# Mutating a minibinder against HTH-type transcriptional repressor of iron proteins A

The target is HTH-type transcriptional repressor of iron proteins A, from Vibrionaceae.

Target sequence, possibly a single domain: MEVTIGNDSKLIQRAQSLRYQVFTLEQSIPTGLDVDDFRQRKISIAQSAADQRLMQVMLDQLAIQPTQHHFLPSSDHKYLAPILRAMELNPVDSTSLKQWANHVHTTERTLARYCHDELGMSFTEWRLRLRYLHSMELLRHGHAVKEVALTLGYQQASPFITMFKKYSGMTPEQYKHRLL

Starting minibinder: SEEDEKYEKKIKELIKKISKDFGVPKGNLQYIVYVLVINHGFSLELVVEFLEILYKIFKKNGLRYKDLFQ

This is the structural model for those sequences.
């Protein structure tokens, strides 16, 4: 998995794709947070207008973190790390959060709280993003769309295509052709 | 590089501190670092500076993560 923060080579690879993502970021600037309310409560520590603008964007991004589909958070938390590792090694794994909680001898509620505190998203959302990112890797290596769907545990291609289009904005076949 | 490892360690420390003190999920802070580097071309040193400023903003204004929502 190449989306983990903290690896210099992976950060450089992501920075090289940044030019395309600047275009995407401009289209997806969020609108749900009352920025004026935050500005009223903050004495500006950033002294330049550019610094203030960047800080505003970052505060907005904190509020909408769950919607950025090309990023997969990680955790070194004692109970989460082995679960996340197991799913990364086998993205088709359908073990429920309740079953994982039983395996590590805790409650589903407690494990869900760890997911929120460590990952900023639900277990279900994290697993779906993992599968999405894994599908991009398989498509980049030339696998047929149907093969990718089956490898990720979809029984048919249609639900995989729906998920992929929701996350990427294009069908898996369209994505594959852009890589050529 | 060794300099990049130094800044990465500091970034991890700041993420822990902001998460602990203000209730911000660590994953959300990891995303901010990703955006700063990938979308805005920040060096890791500049990311450290940004996270230090973010900490001060939360602390001076008595903010918690939940205060980002209405």
């Amino acid at each position: 998995m190449e989306v983990t923060i903290g690896n210099d080579s992976k950060l450089i690879q992501r920075a090289q794709s940044l030019r395309y993502q600047v275009f995407t970021l401009e289209q997806s600037i969020p609108t749900g947070l009352d920025v004026d309310d935050f500005r009223q409560r903050k004495i500006s520590i950033a002294q330049s207008a550019a610094d203030q603008r960047l800080m505003q964007v970052m505060l907005d991004q904190l509020a909408i973190q769950p919607t950025q589909h090309h990023f997969l958070p990680s955790s070194d938390h004692k109970y989460l790390a082995p679960i996340l590792r197991a799913m990364e090694l086998n993205p088709v794994d359908s073990t429920s959060l309740k079953q994982w909680a039983n395996h590590v001898h805790t409650t589903e509620r407690t494990l869900a709280r760890y997911c929120h505190d460590e990952l900023g998203m639900s277990f279900t959302e994290w697993r779906l993003r993992l599968r999405y990112l894994h599908s991009m890797e398989l498509l980049r290596h030339g696998h047929a769309v149907k093969e990718v769907a089956l490898t990720l545990g979809y029984q048919q291609a249609s639900p995989f295509i729906t998920m992929f289009k929701k996350y990427s904005g294009m069908t898996p076949e369209q994505y594959k052709h852009r890589l050529l | 590089s060794e300099e990049d490892e130094k800044y990465e360690k500091k970034i991890k420390e700041l993420i822990k501190k902001i998460s602990k003190d203000f209730g911000v999920p660590k994953g959300n802070l990891q995303y901010i670092v990703y955006v700063l580097v990938i979308n805005h071309g920040f060096s890791l040193e500049l990311v450290v500076e940004f996270l230090e400023i973010l900490y001060k903003i939360f602390k001076k204004n008595g903010l918690r993560y939940k205060d980002l929502f209405q």

All structures and binding effects here are computed predictions, not measurements.

## F50→Y

With F50→Y in the binder's third helix, predicted binding is stronger. F50 packs against target M55 and M58. In a shifted pose, tyrosine lies against target F38 and M58 and hydrogen bonds to Q61, while binder I57 gains target L59. Adding a hydroxyl while keeping the ring plausibly suits this partly polar site. This variant becomes the working design.

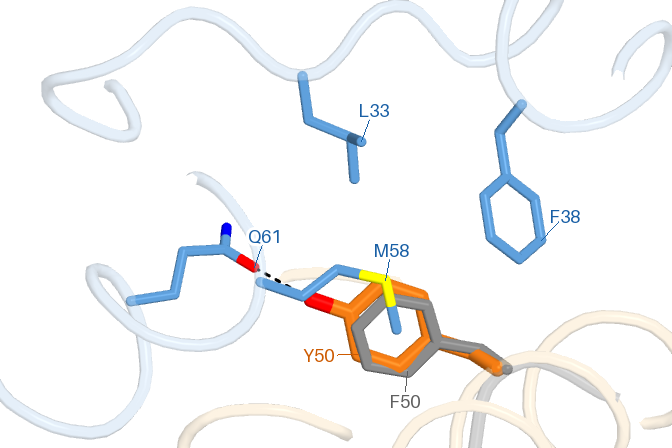
F50→Y near target F38, M58 and Q61, with the old side chain gray, the new one orange and target residues blue. Only one of the repeated predictions is pictured each time, with dashes for its possible hydrogen bonds; a bond that most other predictions lack is treated as absent in the text.

## G27→A, L29→F and L36→F

These mutations in the binder's second helix make predicted binding much weaker. G27 normally makes a backbone hydrogen bond with target E118, while the leucines only graze the target. All three side chains grow, but the variant has no reliable pose to show which causes trouble. It is set aside.

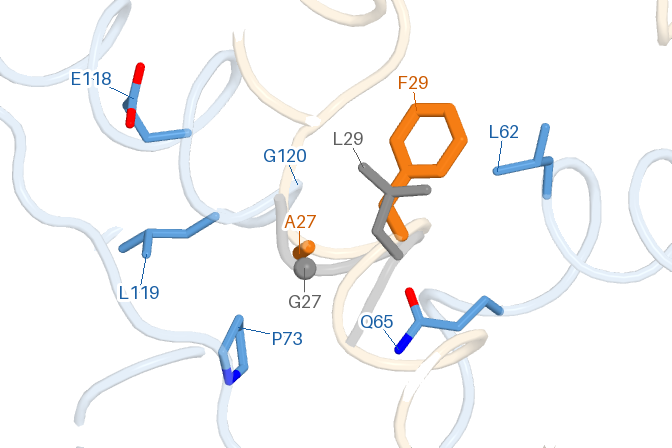
G27→A and L29→F near target L62, Q65 and E118.

## I32→L

Predicted binding is weaker with I32→L in the binder's second helix. Isoleucine contacts target Q61 and L62; leucine contacts M58 and L62. The pose moves, and despite some new packing, binder I53 and I57 lose target M58, and I57 also loses L59. Those losses may explain the result. I32 stays.

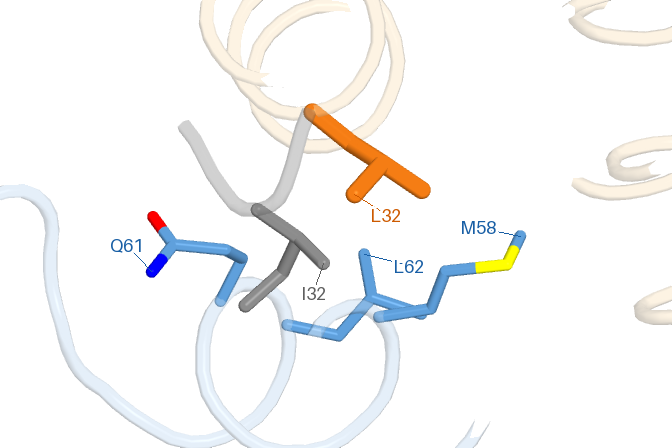
I32→L beside target M58, Q61 and L62.

## S19→R

S19→R, in the binder's first helix, gives much weaker predicted binding. Serine scarcely reaches target D117, whereas arginine packs against it and forms a salt bridge. The pose also shifts, but the contacts do not explain the loss. The mutation is dropped.

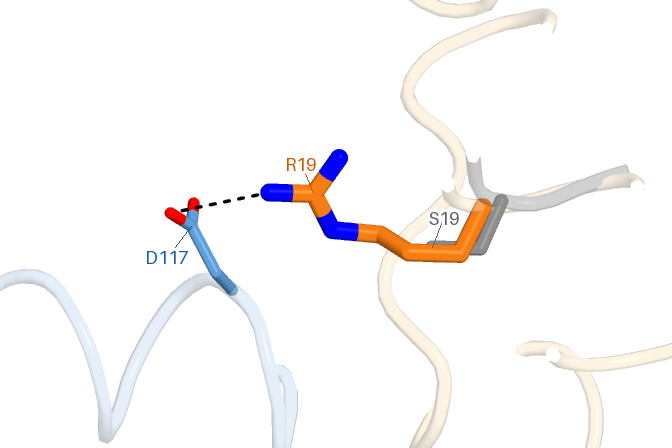
S19→R beside target D117.

## K26→Y, N39→R and L46→D

This combination leaves predicted binding much weaker. In the binder's second helix, Y26 retains backbone hydrogen bonding to the target but loses lysine's salt bridge with E118, and R39 makes only glancing contact. In the third helix, D46 gives up leucine's packing on target F38 and R39. Binder I53 and I57 also leave target M58. No single cause can be isolated, and none of the mutations is kept.

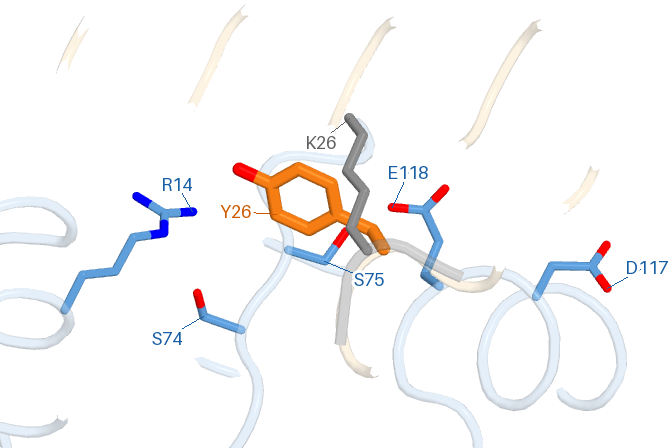
K26→Y near target S74, D117 and E118.

## Y50→L

Binder Y50→L makes predicted binding much weaker. Leucine still packs on target F38 and M58 and adds L54, but cannot hydrogen bond to Q61. As the pose shifts, binder I53 and I57 lose their hold on target M58. Hydrophobicity alone seems insufficient here, so Y50 remains.

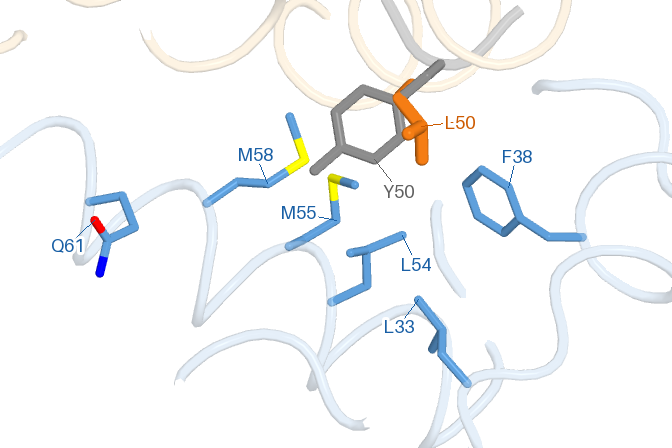
Y50→L among target F38, L54, M58 and Q61.

## G27→R, F42→W and I53→V

Predicted binding is much weaker with these three mutations. In the working design, G27 bonds to the backbone of target E118, loop residue F42 rests on target V35 and F38, and I53 contacts target F38, I43 and M58. The variant yields no trustworthy pose and is discarded. Arginine may crowd glycine's close approach, though the other mutations could equally matter.

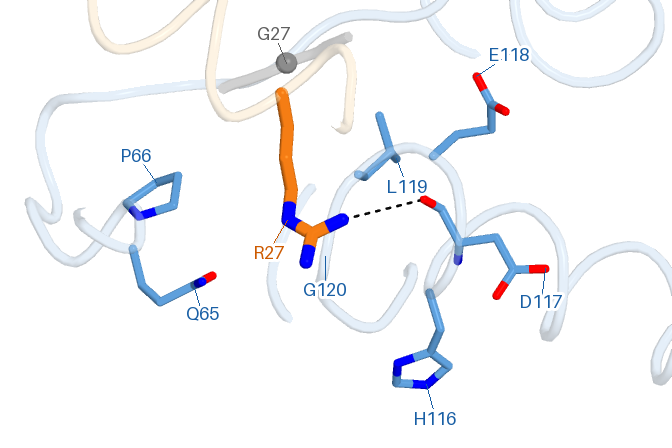
G27→R near target D117, E118 and L119.

## V24→L, Y50→E and K60→I

Together, these give much weaker predicted binding. Binder loop position 24 keeps its packing on target L62, and position 60 loses only a faint contact. E50 loses tyrosine's contacts with target F38 and Q61 and hardly reaches M58. A charge in place of the ring is a plausible, unisolated cause. The working design is unchanged.

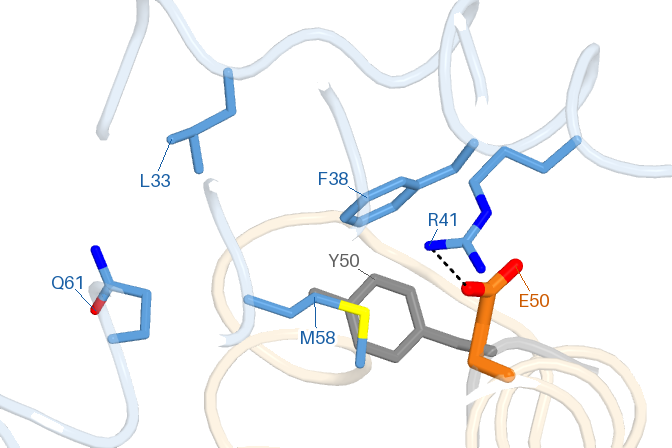
Y50→E near target F38, M58 and Q61.

## Y31→S, V35→D and I53→H

For this trio, predicted binding is stronger. In the binder's second helix, S31 gives up tyrosine's contact with target P66, keeps F71 and hydrogen bonds to Q65. D35 hydrogen bonds to target Q61 and Q65, where valine had little contact. H53 retains isoleucine's packing on target F38 and M58 and bonds to the K42 backbone.

In the shifted pose, the backbone of binder I32 also bonds to target Q65, and binder E49 forms a salt bridge with target K42. Pairing the glutamine amides with polar partners probably helps, but the credit cannot be divided. All three mutations enter the working design.

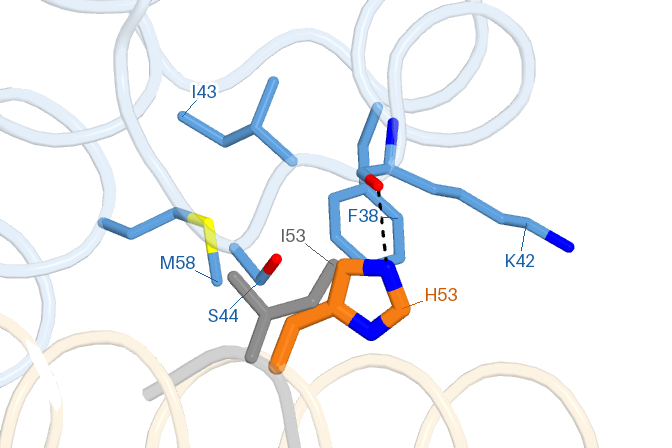
I53→H beside target F38, K42 and M58.

## I32→L with S31, D35 and H53 present

On this background, I32→L makes predicted binding stronger. Both side chains pack on target Q61, L62 and Q65, with the same backbone hydrogen bond to Q65, so the contacts do not explain the gain. Since the same mutation was unfavorable earlier, the preferred branching probably depends on the neighbors and pose. L32 joins the working design.

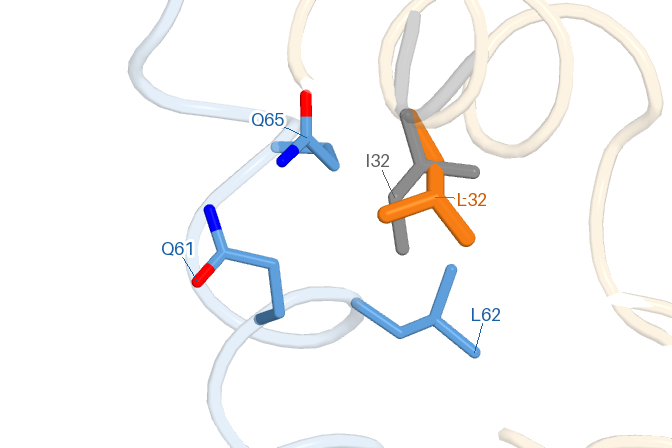
I32→L against target Q61, L62 and Q65.

## F42→V

Predicted binding becomes much weaker with binder F42→V. In the current design this loop position has no steady target contact, nor does valine make one. Yet the pose moves, and binder S31 and L32 lose their hydrogen bonds to target Q65. The ring may support the binder's own shape. F42 is retained.

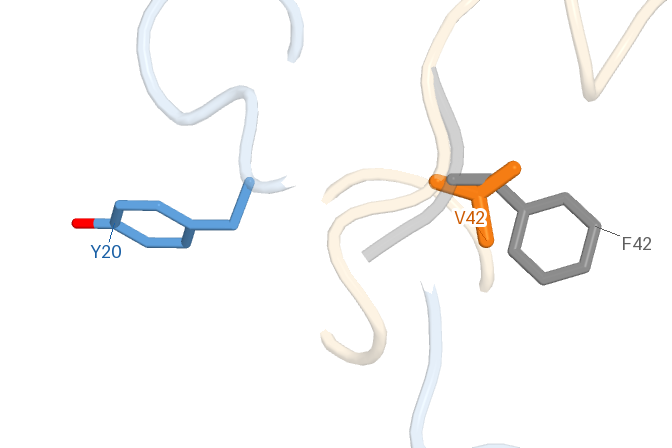
F42→V, shown with target Y20.

## H53→M

Binder H53→M leaves predicted binding essentially unchanged. Histidine now packs only on target M58; flexible methionine also reaches F38, K42 and I43. The broader contact brings no evident benefit, and the working design keeps H53.

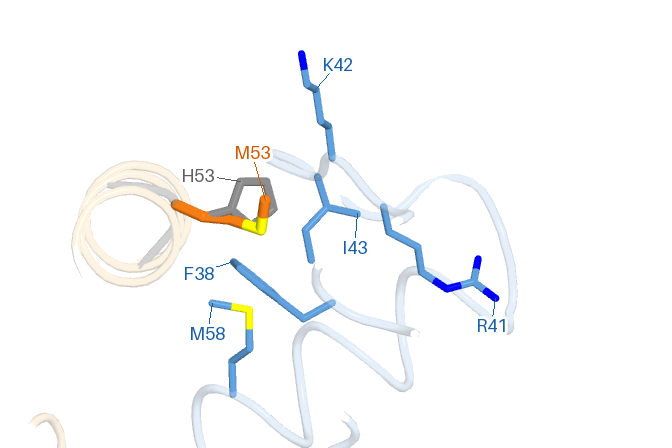
H53→M among target F38, K42, I43 and M58.

## G27→R, Q30→M and L54→Y

The result of these mutations is much weaker predicted binding. Binder Q30 normally packs on target F71 and hydrogen bonds to the S74 backbone, a bond methionine is ill suited to make. G27 bonds to target E118, and L54 only brushes the target. With no dependable pose, the cause is unresolved, although every variant replacing G27 has lost its pose. None is carried forward.

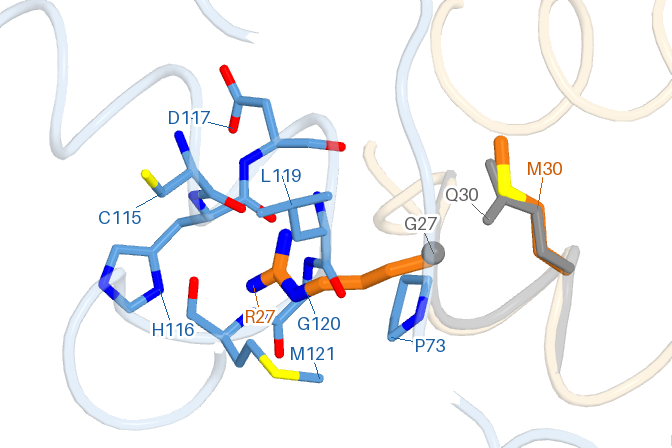
G27→R and Q30→M near target P73, D117 and L119.

## L32→N

With binder L32→N, predicted binding is much weaker. Asparagine keeps leucine's contacts with target L62 and Q65 but loses Q61, and binder D35 loses its hydrogen bonds to both glutamines. A nonpolar side chain here may seat the helix so that those bonds can form. L32 stays.

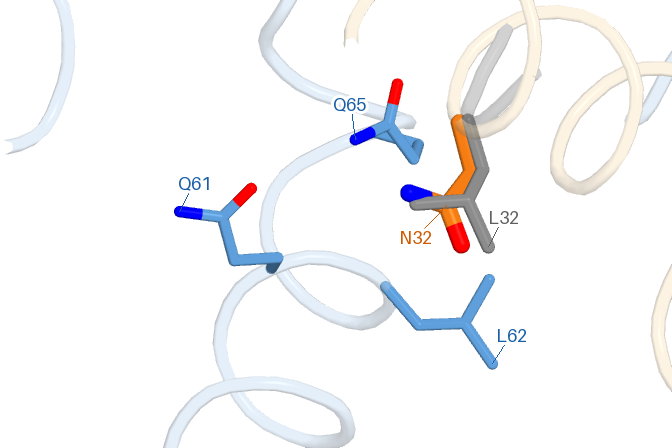
L32→N beside target Q61, L62 and Q65.

## Q30→Y

Binder Q30→Y alone gives much weaker predicted binding. No convincing pose emerges, so new contacts cannot be read. The rigid ring may not fit where glutamine lies against target F71 and bonds to the S74 backbone. Q30 is kept.

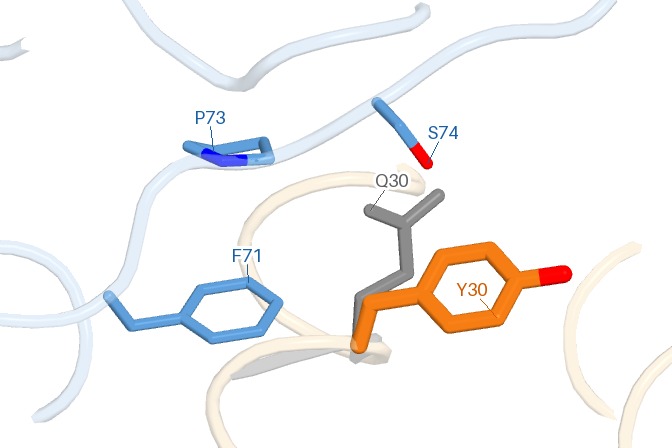
Q30→Y near target F71, P73 and S74.

## L32→F, D35→E and F69→L

This variant shows much weaker predicted binding. Binder F32 keeps leucine's contacts, but the longer E35 bonds only to target Q65, losing Q61. L69 barely reaches target A63, on which phenylalanine packed. The pose shifts, and binder H40 also loses its bond to target Q61. Disturbing the bonds to Q61 may contribute, but the effects are inseparable, and the variant is dropped.

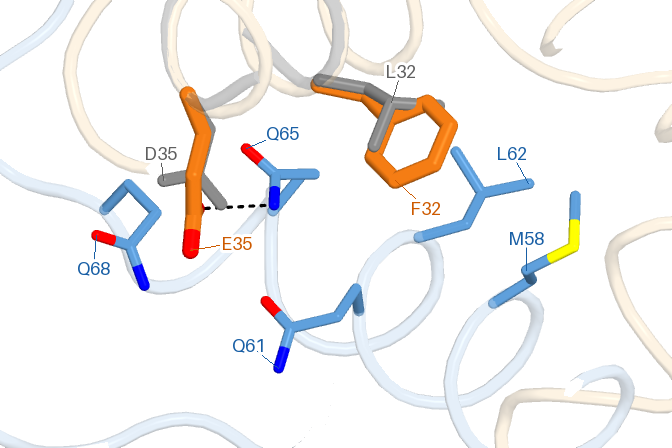
L32→F and D35→E near target Q61, L62 and Q65.

## The final design

The best design carries Y31→S, I32→L, V35→D, F50→Y and I53→H. Its interface is confidently modelled, and predicted binding is much stronger than at the start.

Final sequence: SEEDEKYEKKIKELIKKISKDFGVPKGNLQSLVYDLVINHGFSLELVVEYLEHLYKIFKKNGLRYKDLFQ

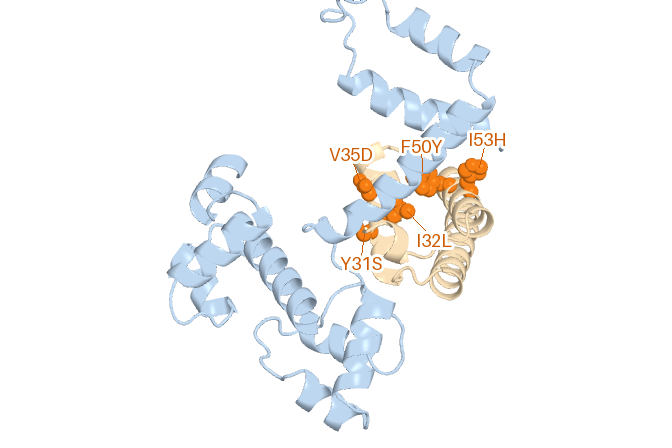
The final complex, with the target pale blue, the binder pale orange and mutated side chains as orange spheres.

## What this target wants from a binder

The predictions favor nonpolar packing on the target helix bearing M55, M58, L59, L62 and A63, supplied by binder V24, L32, Y50, H53, I57, F58, L63, Y65, L68 and F69. Position 32 favors an aliphatic side chain, leucine in the final setting. Position 50 favors tyrosine over phenylalanine or leucine, although its bond to target Q61 is absent from the final model. Position 53 accepts histidine or methionine.

Target Q61 and Q65 appear to want hydrogen-bond partners, here binder S31, D35, H40 and the L32 backbone. Nearby, binder Q30 and Y34 cover target F71, with Q30 also bonding to the S74 backbone. Binder K26 and G27 make backbone bonds to target D117 and E118, and K26 adds a salt bridge to E118.

The predictions argue against binder arginine at 19, tyrosine at 30, asparagine at 32 and valine at 42. Replacing G27 also looks risky, though it was only tested in combinations. An added salt bridge or wider packing does not ensure stronger predicted binding, so each mutation needs judging in the context of the whole pose.